# Designing a minibinder for a bacterial nucleotidyltransferase domain

The target is a bacterial polymerase beta nucleotidyltransferase domain-containing protein.

Target sequence: MKLTHQLPPKLKAIREKIIPILKPYTKWIALFGSMARGESTHDSDIDILVALKPIGERPVLGFTWFTFPDKLEKVLGCKVDLITDKGMSPYMRLHIEKDLVMLYEEK

Starting binder sequence: MILKYKDEDFYIEFLVDEDGDILSMKGDPENYKLYYLVADEFELAQVRKKPKTDEEVLEAFKSVVERVLNQ

Predicted starting complex, target first:
Amino acid sequence: MKLTHQLPPKLKAIREKIIPILKPYTKWIALFGSMARGESTHDSDIDILVALKPIGERPVLGFTWFTFPDKLEKVLGCKVDLITDKGMSPYMRLHIEKDLVMLYEEK
Amino acid sequence: MILKYKDEDFYIEFLVDEDGDILSMKGDPENYKLYYLVADEFELAQVRKKPKTDEEVLEAFKSVVERVLNQ
């Protein structure tokens, strides 16, 4: 996976809006799909993959997890797919892994 | 793993991964605030005592639901 220091301006803007919402709960945040490949259109969703910090090592997430797609849509201006590393099928993971763009990784 | 609790007036179901995180939930929309509380309390229960088996996860879930419903 590629470090975020060299992000295109569009992806950097997305990162700036995502981090305040997701960073407290996550080990890392990545984009996938058309946005990560540079193939997005005005109708494209923003596809976000996260690895969560373990339970006990983050603020209580609970129901808040299910509010994040709407919160992210408000700040990003388009629909958001938000998926955890553990919740993504292994088949889908293999198909998107090479296209991942890291937005944040702790340490 | 599917965690389900149903009685005559209340239904909730969580799909939970191996780390105890809730991937999805189902239930009657009119009980929305109770689902908030159950989800948060279920995570807190796992913080206080990390379940080691699926049976322990299920017991933590049932205990939380019963506590929430008896408030």

However plausible they seem, the structures and binding effects described here are all computed predictions, and none has been measured.

## 1. D17P/Y36F/E43L

D17P/Y36F/E43L is a far poorer predicted binder than the starting design, which remains the template, meaning the best design so far. In the template, E43 on the binder's first helix lies against target I55, V60 and L61, forms a salt bridge with R58 and hydrogen-bonds to the backbone of L61 and G62. Binder Y36, on the same helix, meets target F63, while loop residue D17 only grazes target K86.

The variant cannot be placed reliably on the target. Leucine can make none of the glutamate's polar interactions, so E43L is a likely cause, although the other substitutions may contribute.

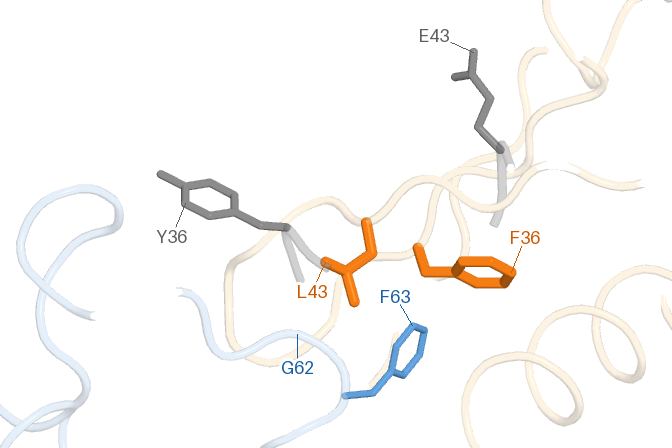
E43L and Y36F near target G62 and F63, with the old binder laid onto the new pose, old side chains in gray, new ones in orange and target residues in blue. Only one of the repeated predictions is pictured each time, with dashes for its possible hydrogen bonds; the text goes by what most predictions agree on, which may be fewer bonds.

## 2. D19N/D21N/Y32E

With D19N/D21N/Y32E, the modelled interface deteriorates sharply, and the template is kept. Both aspartates sit in a binder loop: D19 pairs with target K86, and D21 pairs with target R58 while resting against L52 and I55. Binder Y32, in the first helix, has no consistent partner in this template.

Asparagine keeps roughly the shape of aspartate but lacks its charge. Giving up both salt bridges may explain why no dependable pose emerges, but that loss cannot be separated from the new charge at position 32.

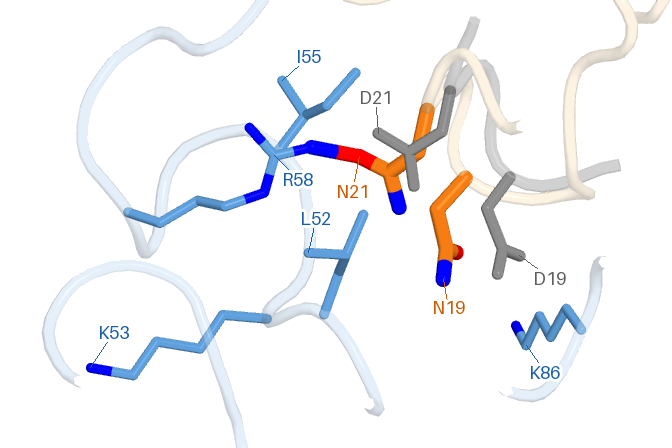
D21N and D19N with target L52, K53, I55, R58 and K86.

## 3. D19E/G20D/S24V

D19E/G20D/S24V is expected to reduce affinity greatly and is set aside. Binder G20 and S24, the latter on the third strand, only brush target I55 and F66 respectively, whereas D19 holds the salt bridge to target K86.

The variant's position is uncertain even though residue 19 is still acidic. The longer glutamate may misplace the charge, or the loop may need a backbone conformation that glycine adopts more easily than aspartate.

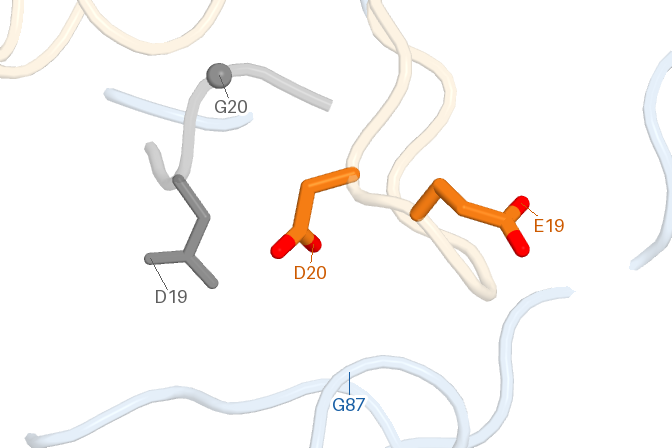
D19E and G20D near target G87, with the old binder superimposed on the new pose.

## 4. D17N/D40I/L44F

By the model, D17N/D40I/L44F is much less likely to bind, so the template stands. In its first helix, D40 and L44 both touch target V60, and D40 also hydrogen-bonds to the backbone of target F63. Binder D17 is peripheral.

No convincing complex is found for the variant. Isoleucine has no side-chain acceptor for that hydrogen bond, and phenylalanine may be too bulky beside V60. Either could unseat the helix.

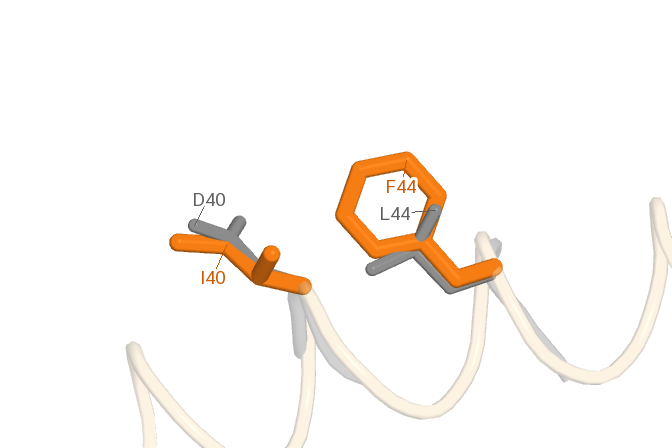
D40I and L44F, with the old binder laid onto the new pose.

## 5. Y36R/E43L

Y36R/E43L is predicted to diminish binding severely and is not adopted. It exchanges the aromatic ring next to target F63 for a charged side chain, and again removes the carboxylate that links the binder to target R58 and the L61 and G62 backbone.

As in variant 1, the model finds no trustworthy placement. The shared E43L strengthens the suspicion that the glutamate matters, although both variants also alter position 36.

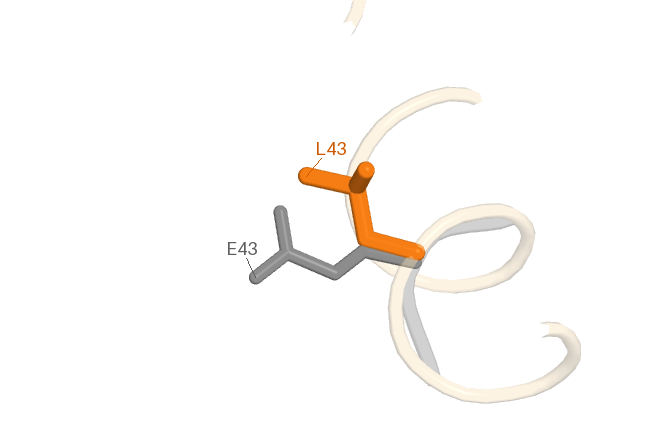
E43L, with the old binder overlaid on the new pose.

## 6. D21N/Y36A

D21N/Y36A is a better predicted binder and becomes the template. Binder N21 stays against target L52, gives up the contact with I55, and holds R58 by a hydrogen bond in place of a salt bridge. Despite its small size, binder A36 still reaches target F63, which in this template also meets binder Y32.

Neither the charge at 21 nor the ring at 36 is therefore required in the model. Alanine may let the helix settle more comfortably against F63, but the gain belongs to the pair. The result also shifts suspicion in variant 2 toward D19N, Y32E or the combined changes in charge.

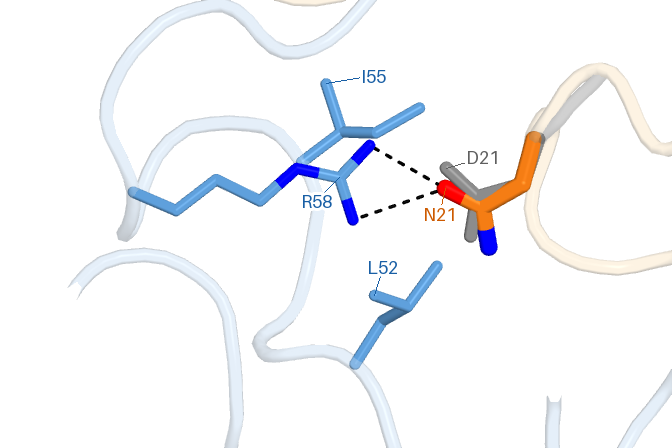
D21N with target L52, I55 and R58.

## 7. Y32D/E43D

The modelled interface deteriorates greatly with Y32D/E43D, and neither substitution is retained. In the template, Y32 lies against target F63, and E43 engages both target R58 and the nearby loop backbone. The variant has no well-defined binding mode.

Aspartate preserves the charge at 43 but is one methylene shorter, perhaps too short to reach all these partners together. At 32, a carboxylate is also a poor match for a phenyl ring.

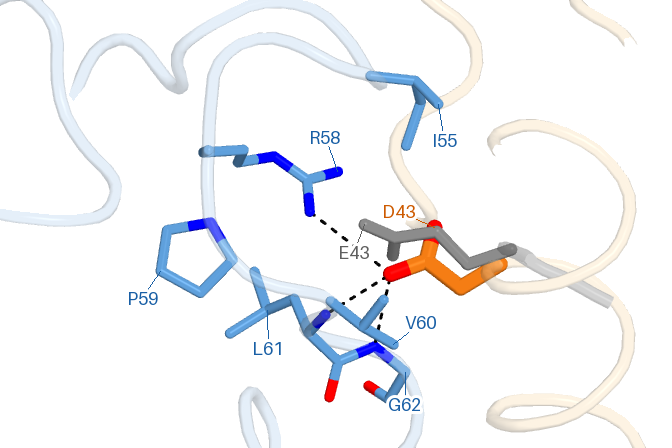
E43D with target I55, R58, P59, V60, L61 and G62.

## 8. D19L/L23N/A39L

D19L/L23N/A39L makes a much poorer predicted binder, leaving the template in place. Here the new contacts can be read. Binder L19 loses the salt bridge to target K86, instead touching P54 and forming a backbone-to-backbone hydrogen bond with I55. On the third strand, N23 trades target G87 for packing and a hydrogen bond with T84. In the helix, L39 keeps target G62 and F63 and adds F66.

Elsewhere, binder N21 gains a hydrogen bond to the target K53 backbone and binder V47 settles against I55, while binder L44 leaves V60. This suggests a shifted binder, possibly displaced by the larger residue at 39, whose new contacts do not repay the lost ones.

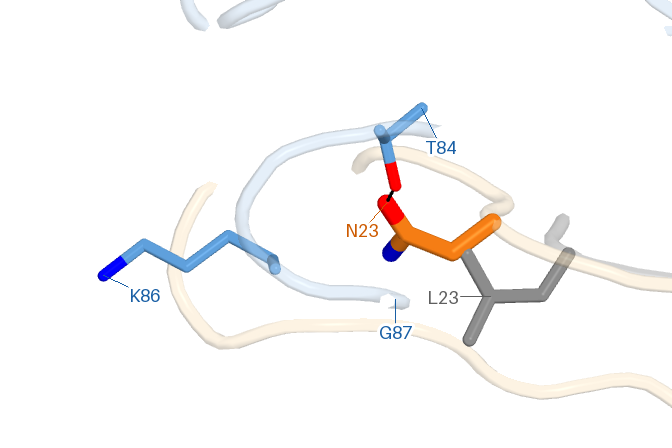
L23N with target T84, K86 and G87.

## 9. L23P/Y32M/D40P

L23P/Y32M/D40P is far less likely to bind, by the model, and is discarded. Template L23 touches target G87, while Y32 packs against target F63 and D40 hydrogen-bonds to its backbone.

Proline lacks a backbone NH and tends to disrupt both strands and helices. Placing one in each, while deleting the D40 carboxylate, could readily explain the absence of a credible pose. Little can be learned here about methionine at 32.

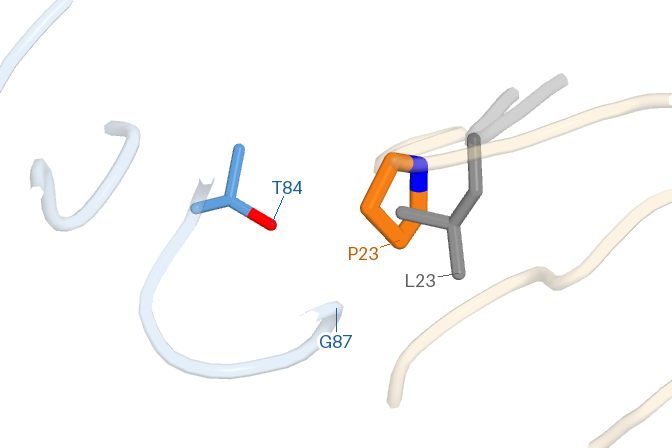
L23P with target T84 and G87.

## 10. L23M/L44I/V47A

L23M/L44I/V47A is expected to enhance affinity, and all three substitutions pass into the template. Binder M23 rests on target T84, where leucine met G87. Binder I44 preserves the contact with target V60, and A47, like the valine before it, only skims target I55 and G56. A contact between binder D17 and target K86 is lost.

Flexible methionine may fit the surface at T84 better than branched leucine does. This is the most visible change at the substituted sites, but the two helix substitutions could matter as much.

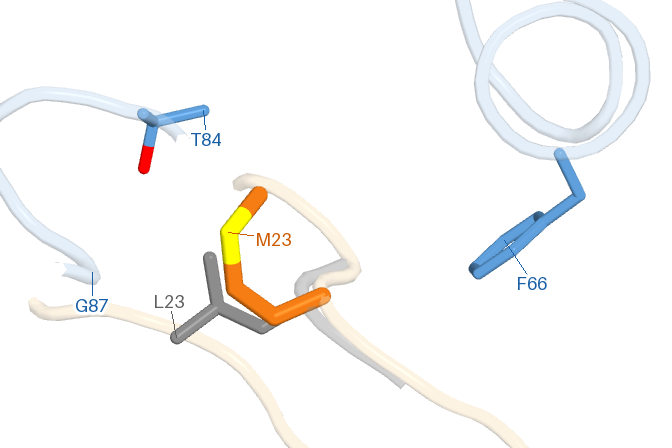
L23M with target F66, T84 and G87.

## 11. Y32I/E43D

Y32I/E43D is predicted to diminish binding drastically, so the template is unchanged. It replaces the tyrosine beside target F63 and shortens the acid that reaches target R58, L61 and G62, and the binder's placement becomes unreliable.

Unlike in variant 7, position 32 stays hydrophobic, yet the outcome is similar. This points toward the shorter reach of D43, with the reservation that both variants also lose the Y32 ring.

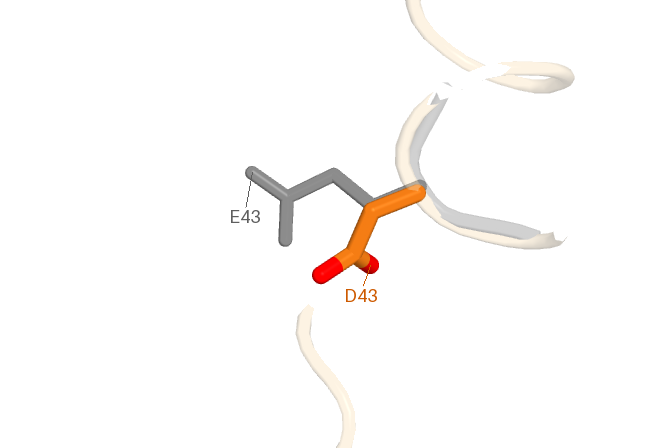
E43D, with the old binder superimposed on the new pose.

## 12. M23T/E43S/A47V

M23T/E43S/A47V is a far poorer predicted binder and is not carried forward. The variant's contacts cannot be assigned with confidence, but A47V merely restores a residue that earlier templates tolerate near target I55 and G56.

The other substitutions are likelier causes. Serine at 43 can form hydrogen bonds but has neither the charge to pair with target R58 nor the length to lie along I55, V60 and L61. Threonine at 23 may also fall short of target T84.

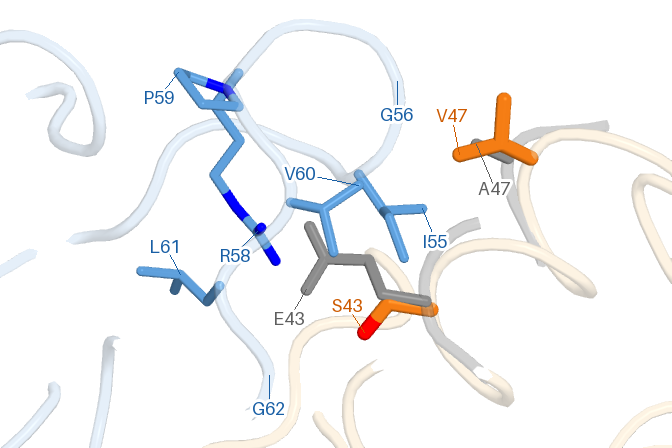
E43S and A47V with target I55, G56 and R58 through G62.

## 13. S24K/M25I/L37K

The modelled interface improves with S24K/M25I/L37K, which becomes the new template. On the binder's third strand, I25 nestles against target F63 and F66 just as methionine does, and K24 is as marginal to F66 as serine. Helix position 37 makes no lasting target contact with either side chain.

The contacts thus do not explain the gain. Isoleucine's preference for strands may steady the binding surface, or the lysines may suit exposed sites, but both ideas are conjecture.

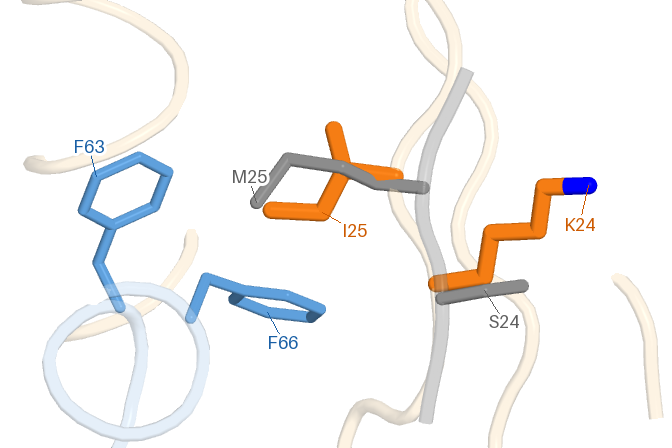
M25I and S24K with target F63 and F66.

## 14. N21Y/Y32K

N21Y/Y32K is expected to reduce affinity steeply, and the template stays. Binder N21 ordinarily touches target L52 and hydrogen-bonds to R58, while binder Y32 sits against target F63. The model cannot dock the variant with any certainty.

Tyrosine may be too large for a loop site that accepts aspartate and asparagine. Lysine at 32, meanwhile, brings a charge to a nonpolar contact. Either or both may be responsible.

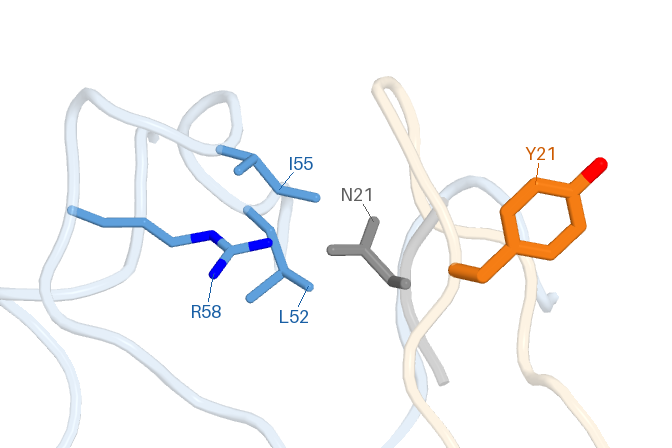
N21Y with target L52, I55 and R58.

## 15. D19E/A39G/E43V

The model rates D19E/A39G/E43V as much less likely to bind, and it is dropped. Each substitution disturbs an established contact, and no secure pose remains.

D19E lengthens the partner of target K86. A39G removes the methyl group facing target G62 and F63 and may loosen the helix. E43V abolishes the side-chain bonds to target R58 and the loop backbone, which makes it a strong suspect given the earlier replacements there.

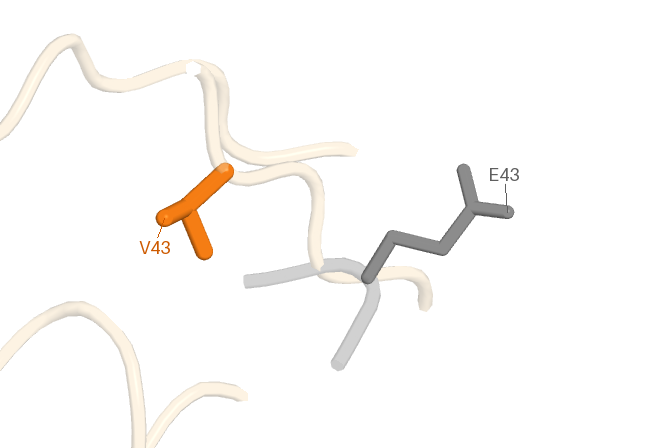
E43V, with the old binder laid onto the new pose.

## 16. N21D/Y32M/A60V

N21D/Y32M/A60V leaves predicted binding essentially unchanged, and the template is retained. Binder D21 keeps target L52 and recovers both the I55 contact and the R58 salt bridge. Binder M32 takes over the packing against target F63, and binder position 60, on the second helix, has no persistent target contact before or after.

Unless opposing effects cancel, a salt bridge at 21 offers little over a hydrogen bond, and position 32 need not be aromatic. This also supports attributing the outcome of variant 9 to its prolines.

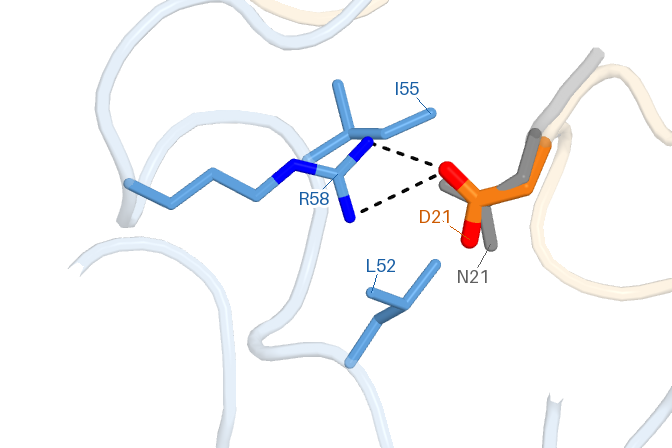
N21D with target L52, I55 and R58.

## What the target favors

The best design is variant 13, which carries D21N/L23M/S24K/M25I/Y36A/L37K/L44I/V47A relative to the start. It is a far better predicted binder than the starting design, and its interface is modelled with confidence.

Final binder sequence: MILKYKDEDFYIEFLVDEDGNIMKIKGDPENYKLYAKVADEFEIAQARKKPKTDEEVLEAFKSVVERVLNQ

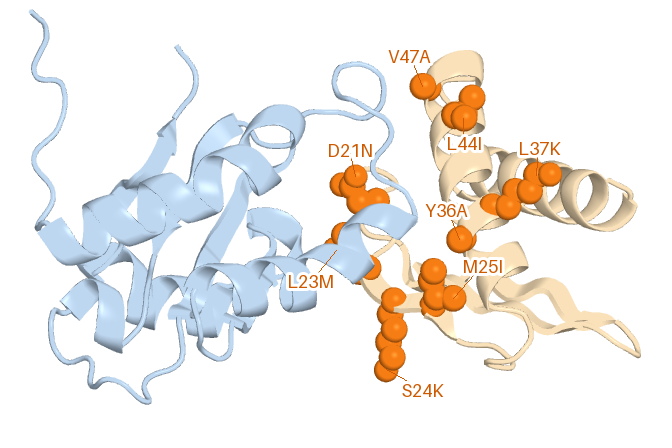
The final complex, with the target in pale blue, the binder in pale orange and side chains that differ from the start as orange spheres.

The predictions favor a binder helix that presents acidic side chains to the target segment from I55 to F63. Glutamate at 43 appears central, with the charge and reach to engage target R58 and the L61 and G62 backbone together, while binder D40 bonds to the backbone of F63. In the binder loop, E18 and D19 pair with target K86, and a compact asparagine or aspartate at 21 meets target L52 and R58.

Around these polar links, the model favors mostly nonpolar packing. Binder I22 and I25 cover target F66, while I25, A36, A39 and tyrosine or methionine at 32 gather around target F63. Binder M23, I44 and Q46 meet target T84, V60 and I55 respectively.

Since no substitution is tested alone, the cautions are inferences. The predictions argue most consistently against replacing binder E43 or D19, even with the other acidic residue. They also disfavor losing D40, resizing A39, placing a charge at 32 or a large ring at 21 or 44, and introducing proline into the contacting strand or helix.